Side-chain replacements in a nanobody directed at a YdhG-like protein

The nanobody covers a surface of helices and adjoining loops on a YdhG-like domain-containing protein from Bacteroidota, where aliphatic and aromatic side chains lie among charged ones. All structures and outcomes here are computed, not measured, and real binding may differ.

Target sequence: MKSTDVFELVIQDFSEEIKNIAREIRNLVYKVFPEAVEVVWITQKNIGFGTGSKKKTEHFCWLMPATNHVTFGFNYGAELPDPKNLLEGTGKLFRHCKIKSIAALDNPDLIKLLKYATTYRVPTNK

Starting nanobody sequence: QVQLQESGGGLVQAGGSLRLSCAVSGSISSVYKMDWYRQAPGKQRELVASLFGDEYKRYADSVKGRFTITRDNAKNTVYLQMNSLKPEDTAVYYCHAATFDPSSPYRTLTYWGQGTQVTVSS

In silico complex, binder last:
């Protein structure tokens, strides 16, 4: 049994469906990159993942639960190949998609985006 | 296992050109991303160019318009064509590959070459 888990505190007030989606996104990130460093911003309800803890230089993706979906974002998403147009957003670099079910995480194009993200513009060596 | 071997580095005058090669061997069908990085003395290793799959390319702002990454699938070799070289391009250049792990469909494994020195004189 895990001790206090700050991730669980962030999601505690969302529906069970949203909590389960958030947990499965987190699980997917660790499956793709087991060494991921997780940083939680409790007030923003935002969980970032990187090769280290520095958001500006080391994070490659993030998640943010909402009432009817979990936002799954990519810090350099504008520069990743996205031939199936899964990502949305108008910022310079940040892109995201809205995950509305656990089954959406089985999409091989989404998994490929995550794999690219973990090795793009973030430090690759400790 | 994937092995990467760089070649083509050397000394060149500012404004000149150089082409680096990275020969790829081993489990080459597992490679889904190839990159060039560089590391100048006293600095962190930085991304120079990325080739996602066969054709999608990205470059660091400092080299855009001057450097081109390409691949020759028949020779299993990735190139970095470097034009209009500047003294600040002086660094050890490293080839890097991202591969899937056949034992885990979600995992990425990465491999580095040994590096090749590029020196640009003023």
């Amino acid at each position: 049994m895990k001790s206090t888990d700050v991730f669980e505190l962030v999601i505690q007030d969302f529906s069970e469906e949203i909590k389960n989606i958030a947990r499965e996104i987190r699980n997917l990130v660790y499956k793709v990159f087991p060494e991921a460093v997780e940083v939680v911003w409790i007030t923003q309800k935002n969980i970032g993942f990187g090769t280290g803890s520095k958001k500006k230089t080391e994070h490659f993706c993030w998640l943010m639960p909402a009432t009817n979906h979990v936002t799954f974002g990519f810090n350099y998403g504008a520069e990743l190949p996205d031939p199936k147009n899964l990502l949305e957003g108008t910022g310079k670099l940040f892109r995201h998609c809205k995950i509305k079910s656990i089954a959406a995480l089985d999409n091989p194009d989404l998994i490929k985006l995550l794999k690219y993200a973990t090795t793009y513009r973030v430090p690759t060596n400790k | 296992q994937v092995q990467l071997q760089e070649s083509g580095g050397g000394l060149v005058q500012a404004g000149g050109s150089l082409r680096l090669s990275c020969a790829v061997s081993g489990s080459i069908s597992s490679v889904y991303k190839m990159d060039w990085y560089r590391q100048a003395p006293g600095k962190q290793r930085e991304l120079v160019a990325s080739l996602f799959g066969d054709e999608y390319k990205r470059y660091a702002d400092s080299v855009k318009g001057r450097f081109t990454i390409t691949r020759d699938n028949a020779k299993n070799t990735v190139y970095l064509q470097m034009n209009s070289l500047k003294p600040e391009d002086t660094a050890v250049y490293y080839c890097h590959a991202a591969t899937f792990d056949p034992s885990s469909p979600y995992r990425t494994l990465t491999y580095w070459g040994q590096g090749t020195q590029v020196t640009v004189s003023s």

Numbering is sequential along each chain and follows no antibody scheme. Every replacement is in the nanobody and is made on the working design, the best so far, against which it is judged.

The first design carries P105T in CDR3, where the proline's backbone hydrogen-bonds to target K115. Predicted affinity is lower. Threonine keeps that bond, and binder T108 gains contact with the same lysine, so the contacts do not explain the loss. Proline's rigidity may help shape the loop.

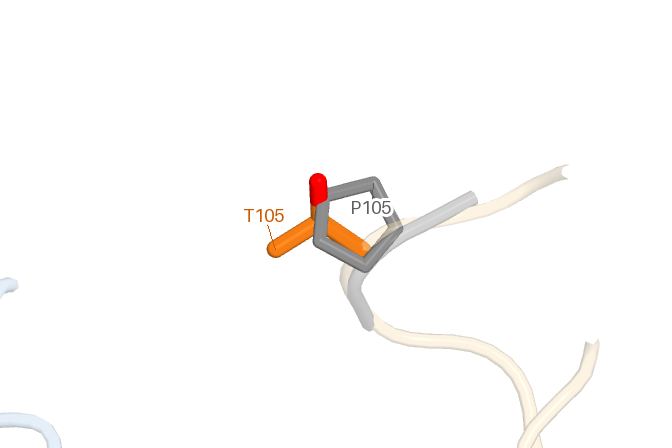
P105T, with the old side chain gray and the new one orange; target residues, blue in other close-ups, are too distant to appear. These views use one predicted model apiece and draw its polar contacts as dashes; the discussion ignores those that don't recur across predictions.

Y106N replaces a CDR3 tyrosine lying against the target's helical residues L28, K31, V32 and I111. This is predicted to impair binding severely. No reliable pose emerges, probably because a small polar amide cannot cover this largely hydrophobic patch.

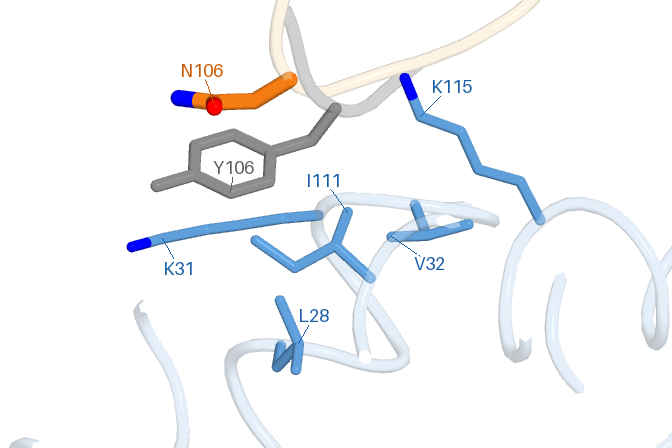
Y106N with target L28, K31, V32, I111 and K115.

A98N enlarges a CDR3 residue that only grazes target T119. It comes out ahead in the prediction and becomes the working design. N98 rests against T119, and binder Y32 gains a hydrogen bond to the same threonine, although some packing on target K115 and Y120 is lost. Closer engagement of T119 may account for the gain in this setting.

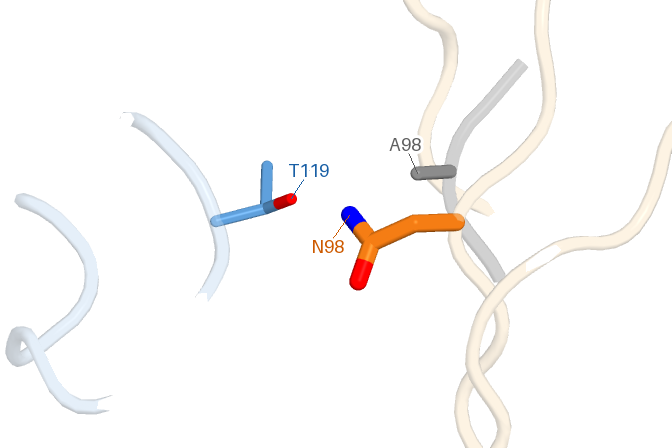
A98N beside target T119.

T108A trims a CDR3 threonine that leans on target K115. The result is lower predicted affinity. Alanine merely brushes target V32, and among other rearrangements the bond from binder Y32 to target T119 disappears. Threonine's extra bulk probably supports the loop against the helix.

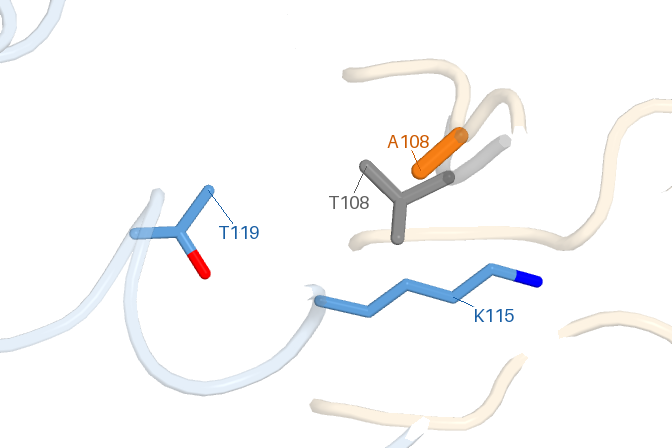
T108A with target K115 and T119.

The next design pairs Y32L with Y106F. Y32, in CDR1, touches target Y116 and hydrogen-bonds to T119, while Y106 covers the patch around target V32. The pair falls far behind in the prediction, with no dependable placement. Both replacements remove a hydroxyl and one also removes a ring, but their effects cannot be separated.

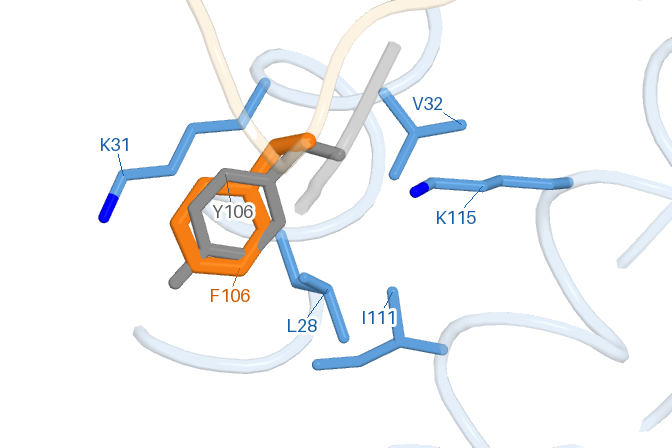
Y106F with target L28, K31, V32, I111 and K115.

F52W and Y106S alter two aromatic contacts, that of CDR2 with target L80, P81, Y116 and Y120, and that of CDR3 with the V32 patch. Predicted affinity is much lower, and the pose is uncertain. Tryptophan may crowd its site, and serine may leave the patch exposed; either could suffice.

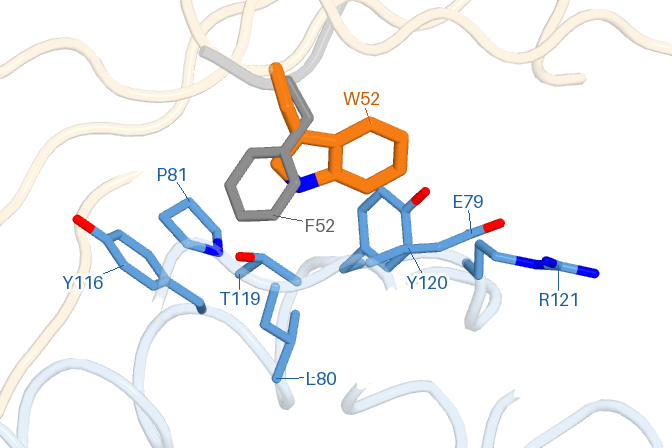
F52W among target residues including L80, P81, Y116 and Y120.

F52P changes only the phenylalanine seated among target L80, P81, Y116 and Y120. It is predicted to impair binding greatly, leaving no well-defined complex. Proline probably cannot fill the space between the target's loop and tyrosines, and it may also distort CDR2.

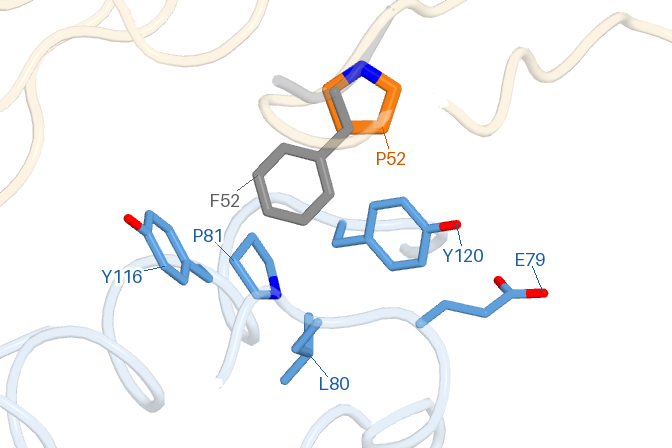
F52P with target E79, L80, P81, Y116 and Y120.

Another design combines F52W, at that same site, with P105W, where the backbone bonds to target K115. It comes out far behind in the prediction and has no trustworthy pose. Crowding by either tryptophan, or loss of proline's constraint on the loop, could be responsible.

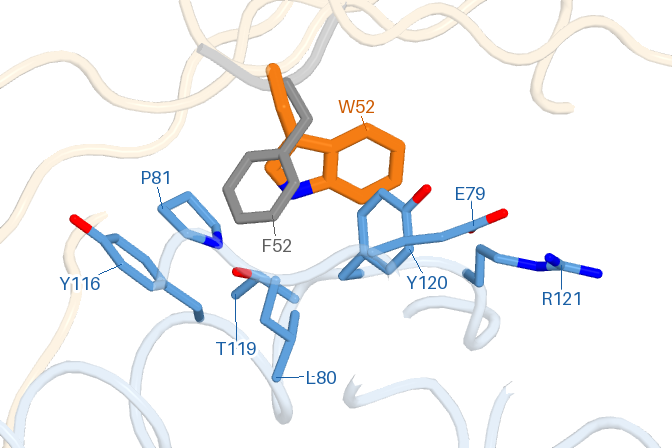
F52W near target P81, Y116, T119 and Y120.

E55G in CDR2 and T99R in CDR3 replace residues with no lasting target contact. Predicted affinity is sharply lower, and the nanobody cannot be placed reliably. The contacts offer no explanation, though glycine could loosen CDR2 and both replacements make the binder more positive.

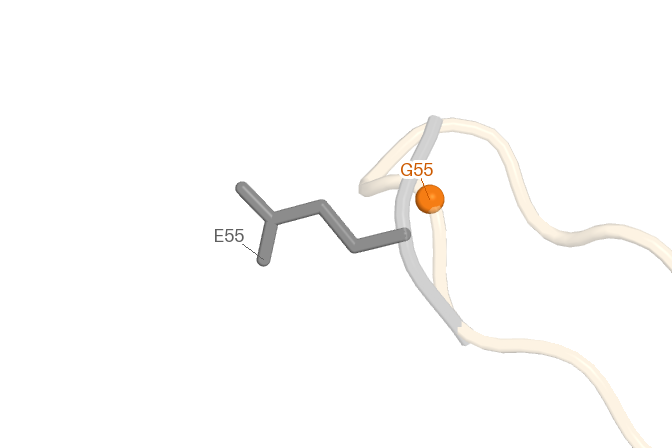
E55G, with no target residue near enough to be drawn.

Y32H and N98A change two residues that meet target T119, with Y32 also touching target Y116. Together they are predicted to impair binding. The pose shifts: A98 still contacts T119, but H32 scarcely reaches Y116 and binder F100 leaves target K112. Histidine may be too short to stand in for tyrosine, although its effect is not isolated.

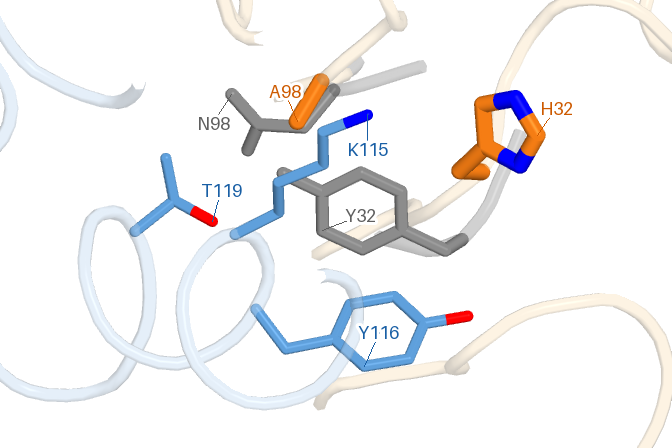
Y32H and N98A with target K115, Y116 and T119.

R58N is tried together with T99R. R58, in CDR2, sits against the like-charged target R121, whereas T99 has no steady partner. Predicted affinity is higher, and both replacements join N98 in the working design. N58 hydrogen-bonds to target Y120 and the backbone of E79, while R99 makes no regular contact. Binder Y56 also bonds to that backbone, and binder L47 meets target Y120 and R121, though F52 loses target L80. Relief of charge repulsion and the new hydrogen bonds are plausible reasons, but neither replacement is tested alone.

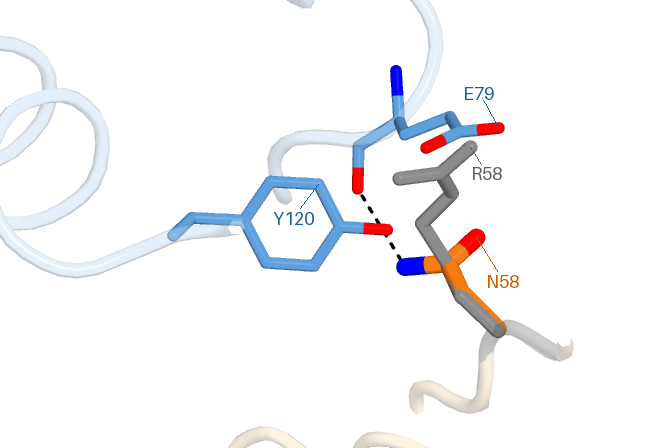
R58N with target E79 and Y120.

K33Y replaces a CDR1 lysine that bonds to the backbone of target T119, and the accompanying F100M replaces a CDR3 ring lying on target K112, K115 and Y116. The prediction puts this design far behind, without a settled pose. A lost backbone bond, crowding by tyrosine or poorer coverage of the helix could each contribute.

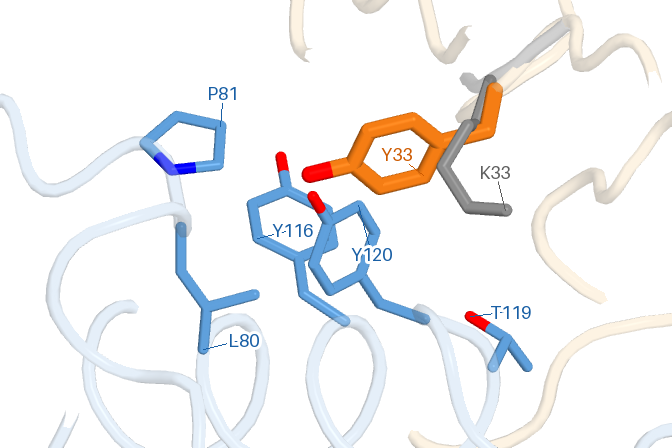
K33Y with target L80, P81, Y116, T119 and Y120.

T110Q lengthens a CDR3 residue that has no consistent target contact. Predicted affinity is essentially unchanged, so the working design keeps threonine. The glutamine just skims target T124, apparently too lightly to matter.

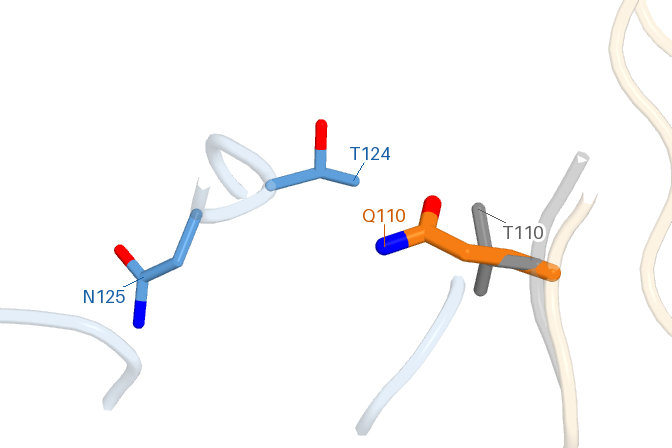
T110Q with target T124 and N125.

F52H places a smaller, polar ring where phenylalanine contacts target P81, Y116 and Y120. Much lower predicted affinity follows, with no reliable binding geometry. Aromatic character alone seems insufficient at this site, which probably needs phenylalanine's hydrophobic surface.

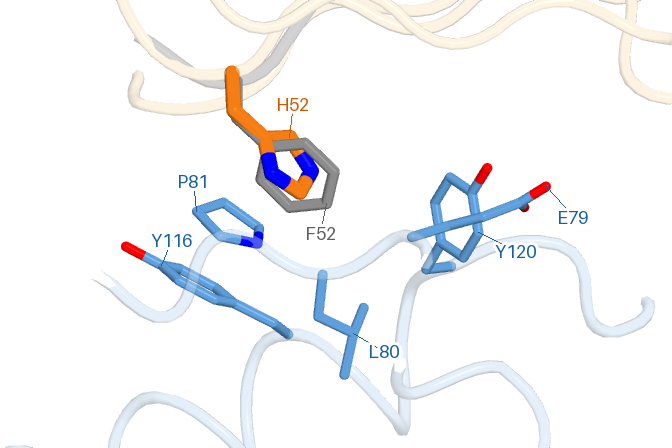
F52H with target E79, L80, P81, Y116 and Y120.

Y32N and N98H replace the tyrosine that spans target Y116 and T119 and the asparagine resting on T119. The combination is predicted to impair binding heavily, and its pose is unresolved. Asparagine may lack the reach needed at position 32, or histidine may fit poorly at 98.

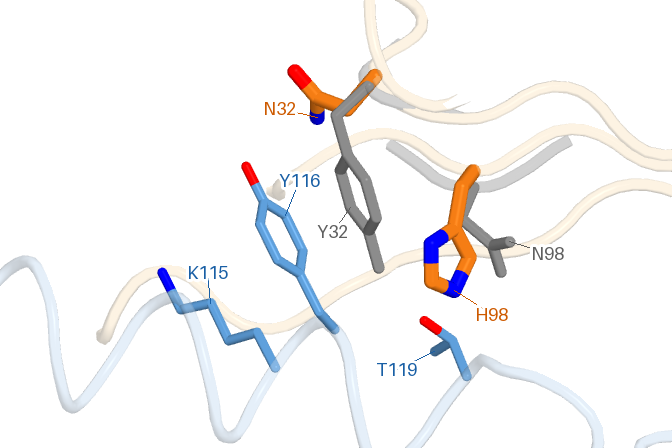
Y32N and N98H with target K115, Y116 and T119.

Y56R and N58T both alter CDR2. Y56 lies along target E79, L80 and P81, bonding to the loop's backbone, and N58 bonds to target E79 and Y120. This design comes out far behind in the prediction, with no clear pose. The pair probably disrupts this hydrogen-bond network, though the share of each is unknown.

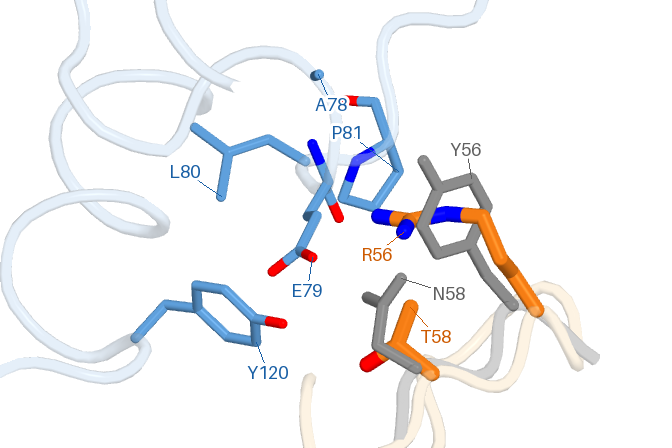
Y56R and N58T with target A78, E79, L80, P81 and Y120.

N98A, at a residue touching target T119, is combined with T110Q, at one without steady contact. The pair is predicted to improve binding and enters the working design. Both A98 and Q110 lie against T119, and the binder's framework Y37 now contacts target R121 and P123, hydrogen-bonding to the R121 backbone. Since T110Q alone changes little and asparagine is earlier preferred at 98, the replacements appear to depend on their setting. Perhaps the smaller alanine lets glutamine reach T119.

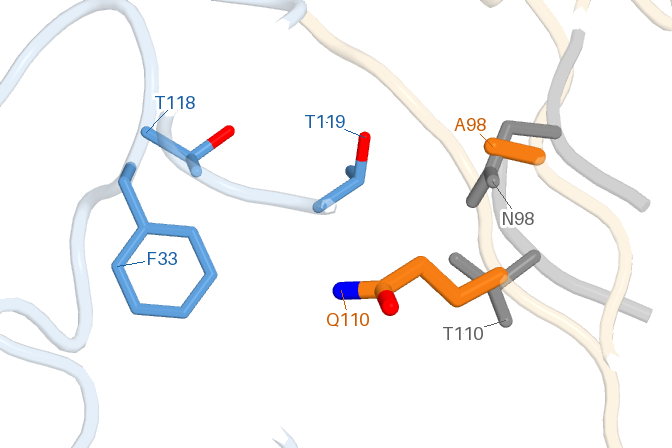
N98A and T110Q with target F33, T118 and T119.

D35N removes the charge from a CDR1 aspartate at the margin of contact with target T119. Predicted affinity is far lower, and no dependable complex results. So light a contact does not explain the loss; the carboxylate may help position nearby binder residues or complement the target's basic side chains.

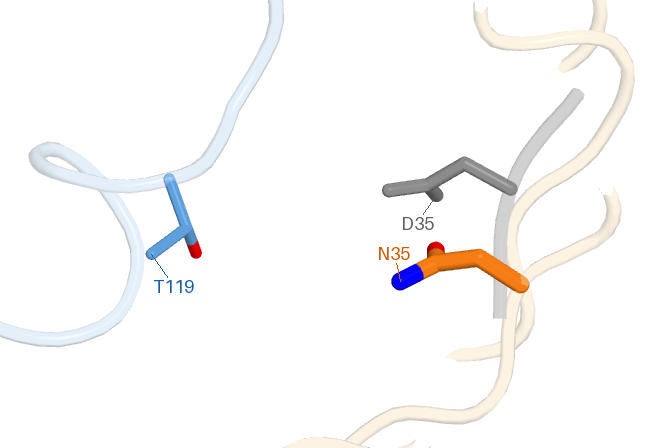
D35N beside target T119.

The best design overall carries R58N, T99R and T110Q, with position 98 back at its original alanine. Its predicted affinity is far higher than that of the starting nanobody, and its interface is modelled with confidence.

Final nanobody sequence: QVQLQESGGGLVQAGGSLRLSCAVSGSISSVYKMDWYRQAPGKQRELVASLFGDEYKNYADSVKGRFTITRDNAKNTVYLQMNSLKPEDTAVYYCHAARFDPSSPYRTLQYWGQGTQVTVSS

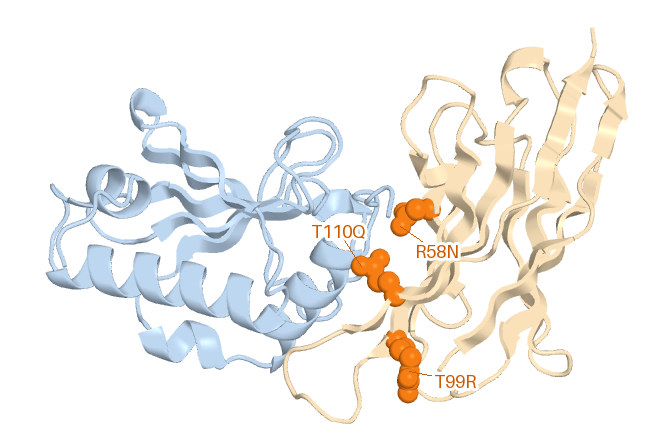
The whole final complex, with the target pale blue, the binder pale orange and side chains that differ from the start as orange spheres.

On this target, the predictions favor two aromatic anchors: binder F52 against target P81, Y116 and Y120, and binder Y106 on target L28, K31, V32 and I111. Along the target's E79 loop, the favored design has tyrosine at 56 and neutral asparagine at 58, both bonding to backbone. Target T119 takes hydrogen bonds from binder Y32 and K33 and packing from alanine at 98 paired with glutamine at 110. Binder F100, P105 and T108 hold the helix around target K115. Support for keeping Y32, K33, Y56 and F100 comes only from their contacts and from paired replacements. The framework extends the modelled interface, with Y37, R45 and W112 on target P123, L47 on target Y120 and R121, Q44 bonded to target T57, and D61 in a salt bridge with target K92.

The predictions disfavor smaller or more polar side chains at either anchor, threonine at 105, alanine at 108 and asparagine in place of D35. Less certainly, they also argue against tryptophan at 52 and a positive charge at 58 beside target R121.